# Editing a minibinder against serine acetyltransferase

Our target is serine acetyltransferase, or a portion of it: MDIPTSTRIDGNPIVHHPVGLVISDNAHIENNVQLRQNTTIGVRRSGGPAPRLREGADIGANVVILGGVTVGERATIGAGSVVLIDIPPGAIAVGNPARIVRKDQ

Our starting binder has 71 residues: SVSKKEFKKIENFLIKNIKKNPQLAIYYLIKYADKFSKKYLEELLKKAKKIEKYEAGRAIITILKVYIKDA

Folding the sequences together gives this model.
Amino acid sequence: MDIPTSTRIDGNPIVHHPVGLVISDNAHIENNVQLRQNTTIGVRRSGGPAPRLREGADIGANVVILGGVTVGERATIGAGSVVLIDIPPGAIAVGNPARIVRKDQ
Amino acid sequence: SVSKKEFKKIENFLIKNIKKNPQLAIYYLIKYADKFSKKYLEELLKKAKKIEKYEAGRAIITILKVYIKDA
Repeated sequence: MDIPTSTRIDGNPIVHHPVGLVISDNAHIENNVQLRQNTTIGVRRSGGPAPRLREGADIGANVVILGGVTVGERATIGAGSVVLIDIPPGAIAVGNPARIVRKDQ
Repeated sequence: SVSKKEFKKIENFLIKNIKKNPQLAIYYLIKYADKFSKKYLEELLKKAKKIEKYEAGRAIITILKVYIKDA
């Protein structure tokens, strides 16, 4: 797992399988975010805004989250998704590019 | 901006690694893509279509389209 020094990790991310996990500078990973293998959390431009993963977000394997997007509290990102948009709290997003398939209930 | 020689090195690395080390291929793309000219990004997209049968290849294609739009 490669975590640059400017990445913010609040408390206890849950890393199920750390193989191939890449997190860019300035990314902000809140408490209880679940991360899985082969997932990239990165910027669109050098020095640009980085992703923010809100508390309890559940990130599947083989996910790409790119740019200054926010993955909302307790949102779920399906495996293999490419996230280019903000994901509301509690929502489920899947696909490449990711689409919201269920919003918070 | 990167030289043609450096671009070809990165391009070859991406293509060679998509099956075996897909995460590393994606990492290098994200690390260097904003330093490629639009022309180089479009060249890379043409080659990436040959690997679209792989999940990581499809992710690379989506990412390239973002960078081409931004270029």

Every structure and binding effect here is computed, not measured, and may be mistaken.

The site combines hydrophobic target residues, including V22, V64, L66 and L84, with polar ones such as T40, N96 and a loop carrying R44, R45 and S46. The binder meets it with helices 2 and 4. Each candidate is made from the best design so far, the incumbent. Edited residues always belong to the binder, and the partners they touch to the target.

1. We begin with D70R in helix 4, where the aspartate forms a salt bridge with target R44. For this variant, predicted affinity declines sharply. No reliable binding mode emerges, probably because a positive charge now faces the target's arginines.

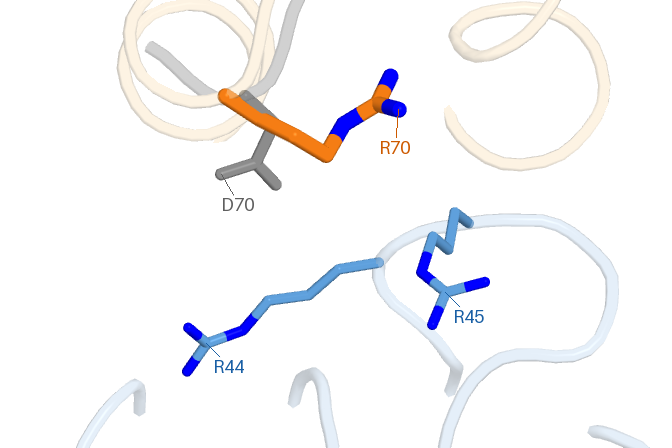
D70R beside target R44 and R45, with the old side chain gray, the new one orange and target residues blue. The close-ups each come from a single predicted structure, whose polar contacts are dashed; the text counts only contacts that most of the models share.

2. Next comes D34E+E55Q+A59T+D70E. In helix 2, D34 rests against target R45 and hydrogen-bonds to S46. In helix 4, E55 grazes N62 and G80, A59 grazes V82 and N96, and D70 pairs with R44. As a result of these edits, predicted affinity is gained, and this becomes the incumbent. E70 bridges both R44 and R45, E34 keeps its bonds while settling against S46, and T59 meets V82. Q55 stays peripheral, while binder I26 and K35 lose contact with target T40 and S46, respectively. Glutamate's extra reach plausibly suits the arginine loop, but no edit can be credited alone.

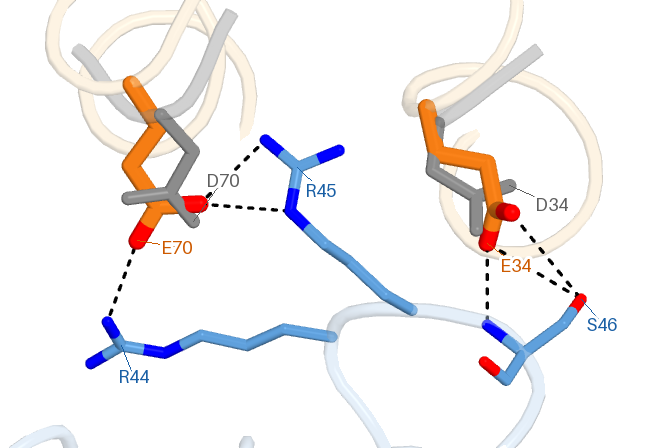
D34E and D70E with target R44, R45 and S46.

3. Consider Q23N+I26T+R58P+T62S. In helix 2, Q23 hydrogen-bonds to target T40 and the G20 backbone, and I26 touches V64. In helix 4, T62 and the backbone of R58 bond to N96. Next to the incumbent, this variant is predicted to bind far worse. Its placement is uncertain: proline may distort helix 4, and asparagine may fall short of glutamine's partners.

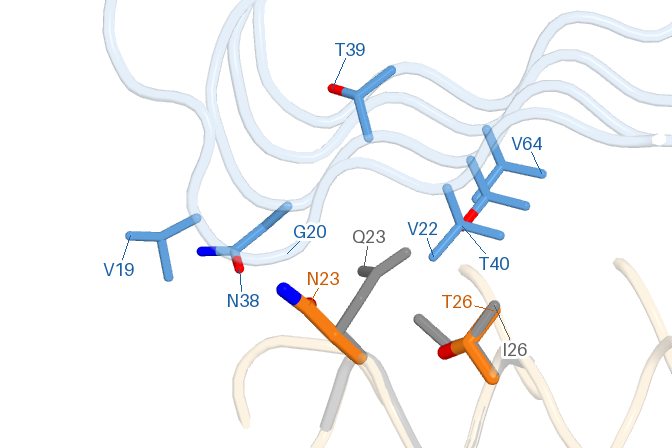
Q23N and I26T, overlaid on the earlier pose, near target G20, T40 and V64.

4. R58F+E70K changes the residue whose backbone bonds to target N96 and the acid bridging R44 and R45. The affinity prediction is a steep decline from the incumbent. No convincing complex forms, and as with D70R, charge repulsion is a likely cause.

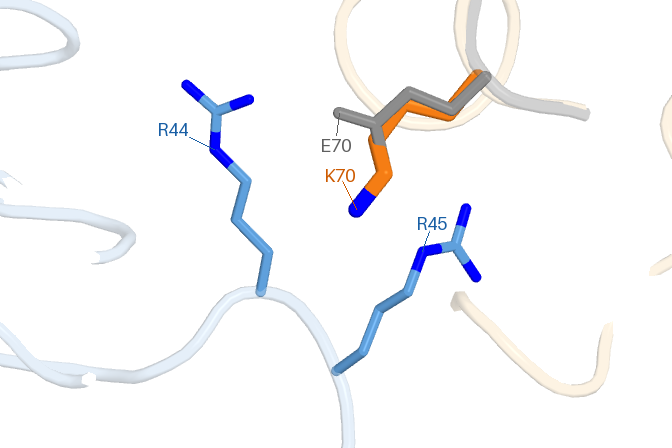
E70K, overlaid on the earlier pose, beside target R44 and R45.

5. Q23A+Y27H+I30V+I63Q alters the hydrogen-bonding glutamine, the tyrosine on target V22 and both isoleucines on L66. The modelled interface after these edits is plausibly much less stable. The binder finds no clear orientation, perhaps because it gives up polar anchoring and hydrophobic cover together.

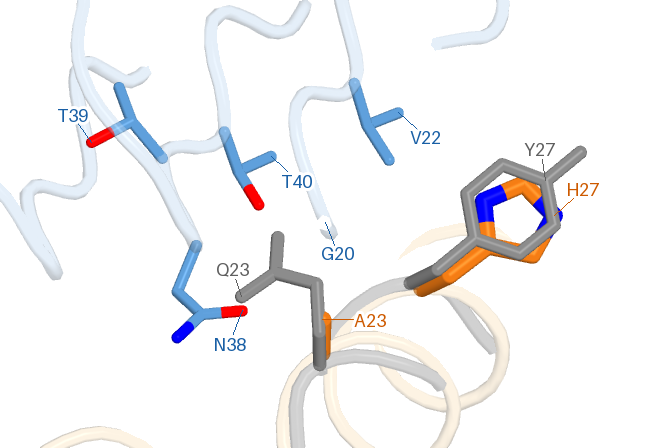
Q23A and Y27H, overlaid on the earlier pose, near target G20, V22 and T40.

6. In I26L+I30Q+E34Q+E70D, the old isoleucines touch target V64 and L66, and the glutamates hold the arginine loop. The computed effect is unfavorable for binding. L26 and Q30 only skim the target, Q34 lacks the S46 hydrogen bonds, and D70 bridges R44 alone. Binder T59 and I63 pick up target V64, apparently too little compensation.

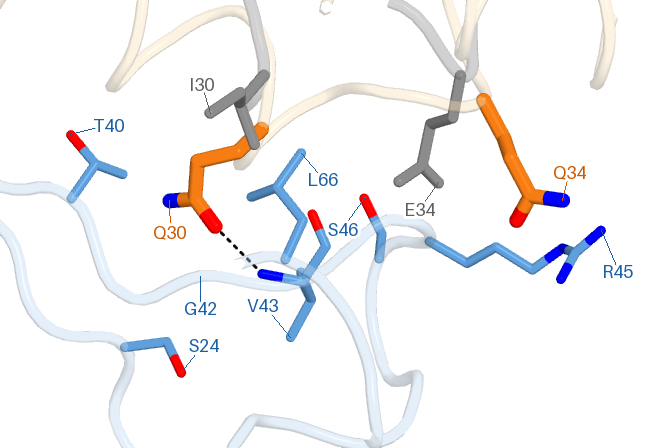
I30Q and E34Q with target V43, R45, S46 and L66.

7. Now take I26L+E34K+V66T+Y67E. I26 touches target V64, E34 holds S46, V66 lies against R44 and L84, and Y67 leans on R44 while bonding to its backbone. For this variant, predicted affinity falls steeply. Without a dependable structure, we can only suspect that too much of the grip on the loop changes at once.

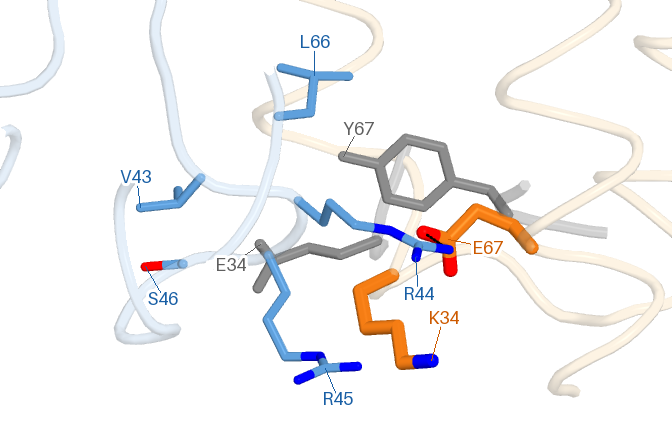
E34K and Y67E near target R44, R45 and S46.

8. E34S+Q55R+R58L+Y67R replaces two of the arginine loop's partners, along with Q55 near target G80 and R58 at N96. As a result, much of the predicted affinity is lost. The binding mode is unresolved, though trading tyrosine for a positive charge beside target R44 could contribute.

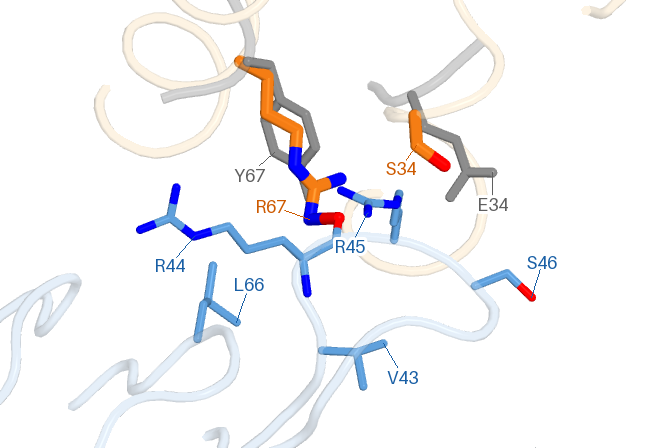
E34S and Y67R near target R44, R45 and S46.

9. I26V+Y27F+E34R+I63V edits the residues touching target V64, V22, the R45 and S46 pair, and L66, respectively. Next to the incumbent, this variant is expected to bind about equally well, and the incumbent stays. V26 and F27 make no lasting contact, V63 keeps L66, and binder I30 shifts to target T40 and V64. R34 loses the S46 bonds but lies along V43, R44 and R45. That packing may compensate, so position 34 seems not to require an acid.

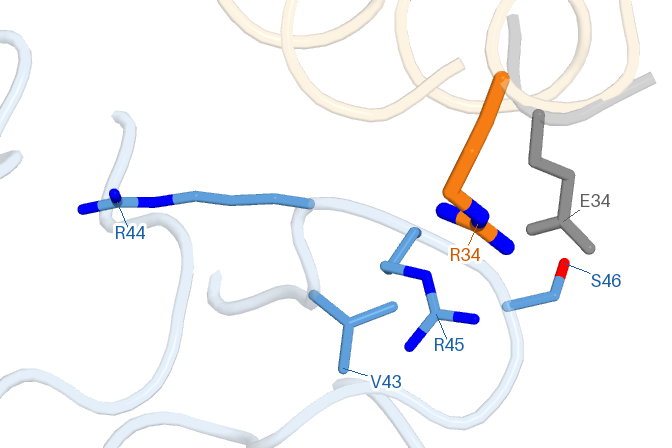
E34R, with the old binder overlaid on the new pose, beside target V43, R44, R45 and S46.

10. Q23L+Q55H+Y67D+E70R changes the glutamine bonded to target G20 and T40, the peripheral Q55, and two partners of R44. Predicted affinity shows a large decline from the incumbent. No trustworthy arrangement appears, which fits the earlier result for arginine alone at position 70.

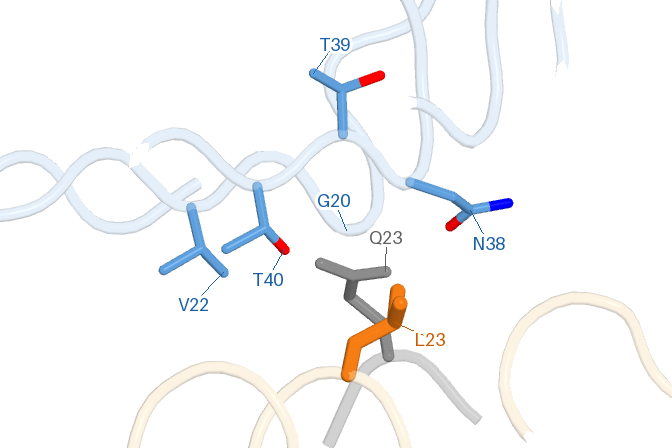
Q23L among target G20, N38 and T40.

11. In Q23G+A25T+Y27F+E43K, Q23 bonds to target G20 and T40, Y27 covers V22, and binder A25 and E43 have no regular partner. The modelled interface is plausibly far less stable afterward. Its contacts cannot be assigned, but glycine removes the bonding side chain and may loosen helix 2.

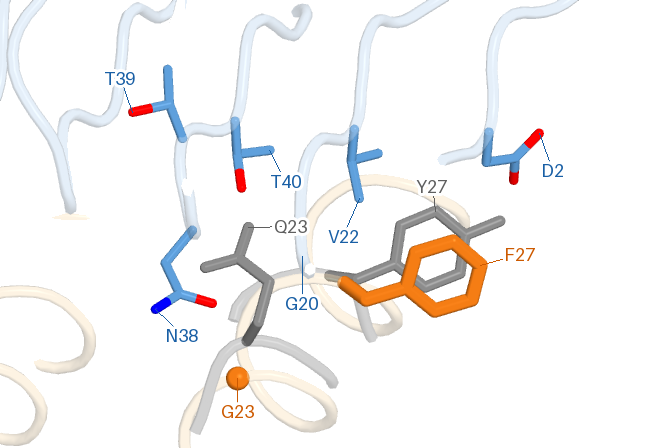
Q23G and Y27F near target G20, V22 and T40.

12. I26V+R58D+V66I+E70D alters contacts with target V64, N96, L84 and both loop arginines. The computed effect is strongly unfavorable for binding. No credible complex is available to explain it, although a shorter acid at position 70 may again miss R45.

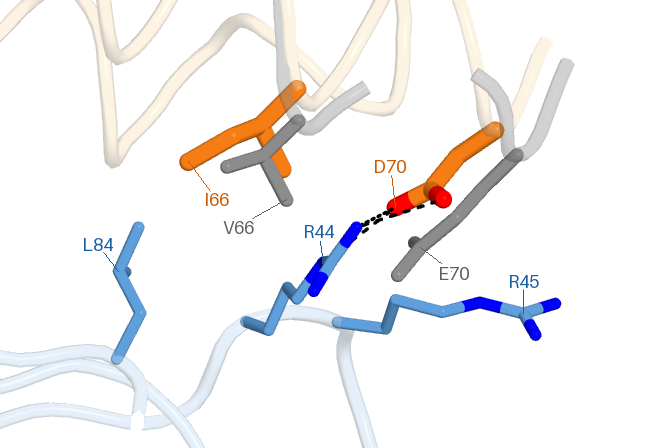
V66I and E70D with target R44, R45 and L84.

13. Y27V replaces the helix 2 tyrosine resting on target V22. For this variant, predicted affinity improves, and the edit is carried forward. V27 touches the same V22, so the contacts do not explain the gain. A compact hydrophobic side chain may simply fit more comfortably than a ring.

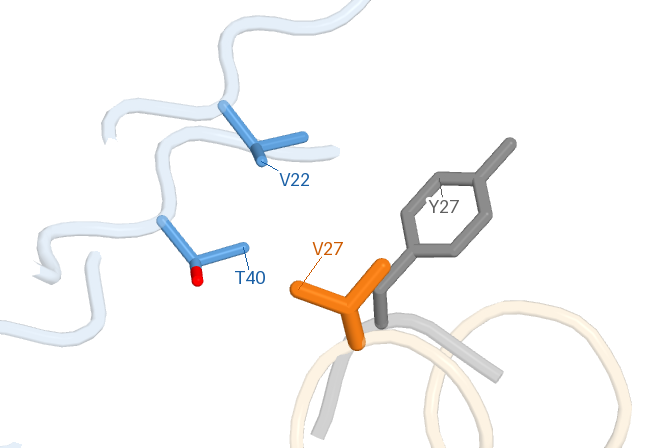
Y27V beside target V22 and T40.

14. T59S+V66I+Y67F+E70I runs along helix 4, where T59 touches target V82 and the others engage R44. As a result of these edits, a great deal of predicted affinity is lost. The binder has no settled position, plausibly because I70 cannot form salt bridges and F67 lacks tyrosine's hydrogen-bonding hydroxyl.

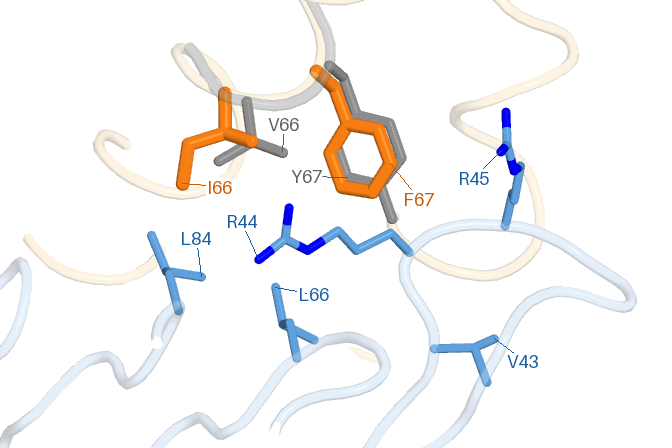
Y67F and V66I near target V43, R44 and L84.

15. V27A+K47I+I60L+E70D shortens the partners of target V22 and the arginines, and changes two residues without steady target contact. Next to the incumbent, this variant is predicted to bind worse. A27 only brushes V22, D70 misses R45, and binder Q23 trades its bonds to target G20 and T40 for one to the N38 backbone. Lost reach is a reasonable explanation.

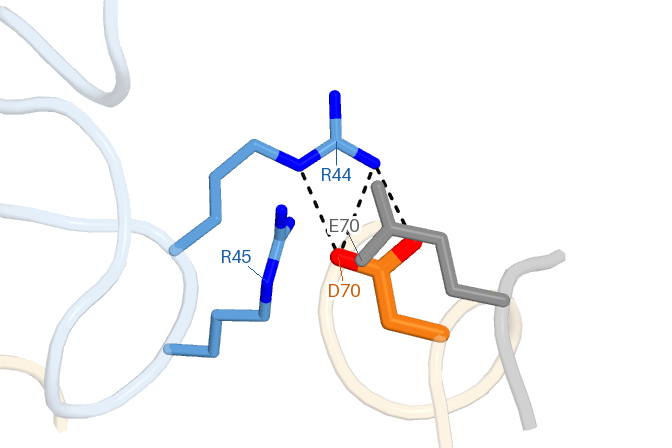
E70D beside target R44 and R45.

16. L14I+I51V edits helices 1 and 3, at positions with no sustained target contact. The affinity prediction is an improvement over the incumbent, and both edits are kept. Neither new residue engages the target, so contacts offer no explanation; the binder's own packing may have changed.

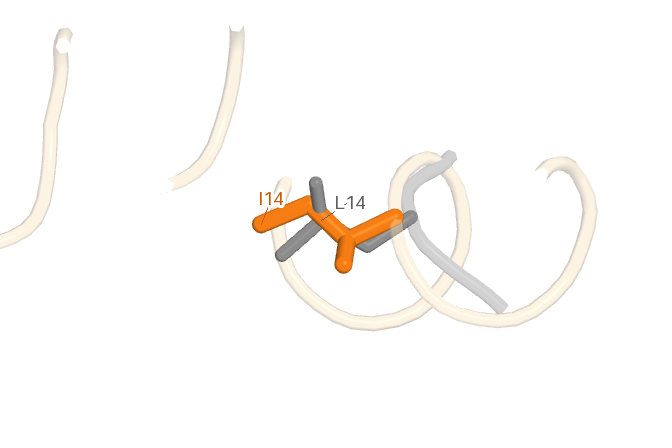
L14I, with no target residue close enough to draw.

17. V27L+I30V+Q55K+E70Y replaces residues that touch target V22 and L66, graze G80, and bridge R44 and R45. The modelled interface is plausibly much less stable. No well-defined complex results, and removing the acid at position 70 is again a suspect.

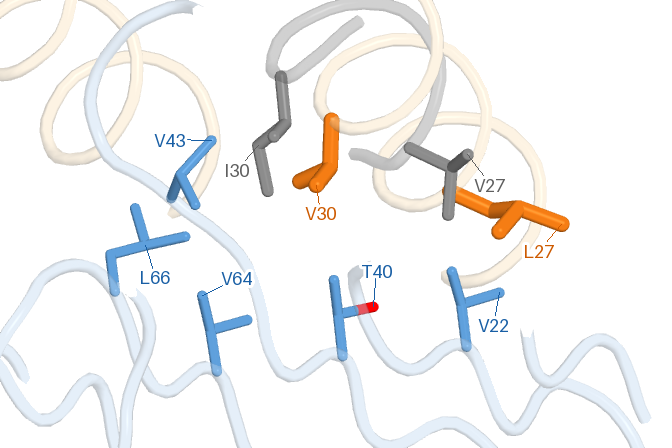
I30V and V27L near target V22, V64 and L66.

18. Y67V replaces the tyrosine that lies against target R44 and bonds to its backbone. The computed effect is unfavorable for binding. V67 makes no lasting contact, and binder E70 loses its bridge to R45, suggesting that tyrosine also steadies the loop for its neighbor.

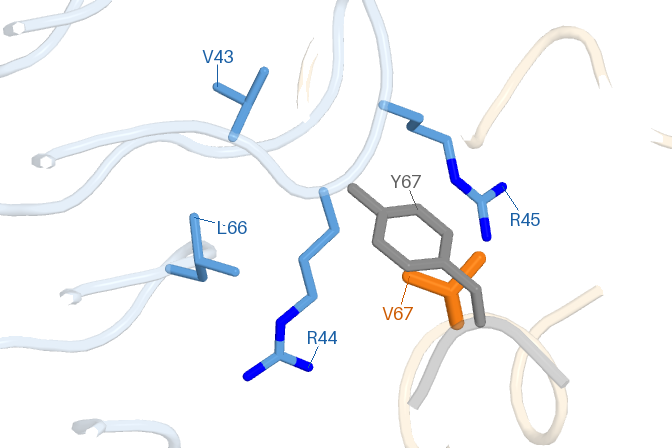
Y67V with target V43, R44, R45 and L66.

The best design overall is candidate 16, predicted to bind far better than the start: SVSKKEFKKIENFIIKNIKKNPQLAIVYLIKYAEKFSKKYLEELLKKAKKVEKYQAGRTIITILKVYIKEA

It carries L14I+Y27V+D34E+I51V+E55Q+A59T+D70E, and its interface is modelled with confidence.

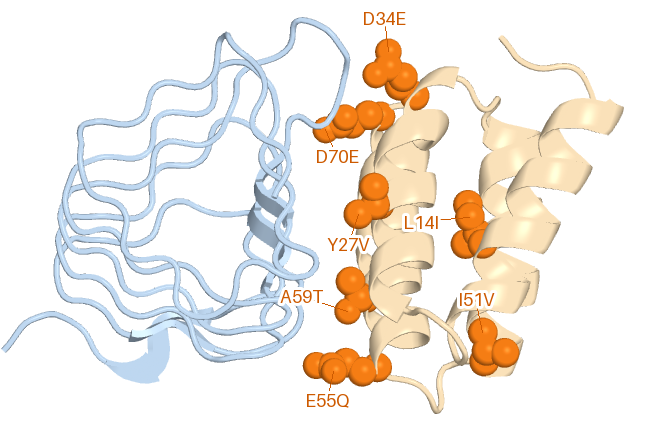
The final complex, with the target pale blue, the binder pale orange and side chains that differ from the start as orange spheres.

So what does this target want? The predictions favor glutamate at binder position 70, reaching both target R44 and R45, supported by tyrosine at 67. Glutamate at 34 supplies hydrogen bonds to S46, although arginine is tolerated there in one combination. At 27, they favor valine over tyrosine against V22.

The remaining preferences rest on combined edits and are less certain: glutamine at 23 for target G20 and T40, isoleucines at 30 and 63 for L66, valine at 66 for R44 and L84, and threonines at 59 and 62 for V82 and N96. The predictions argue most clearly against a positive charge at 70 or valine at 67, and more tentatively against shortening or removing the acid at 70, replacing Q23, or putting polar side chains over target L66.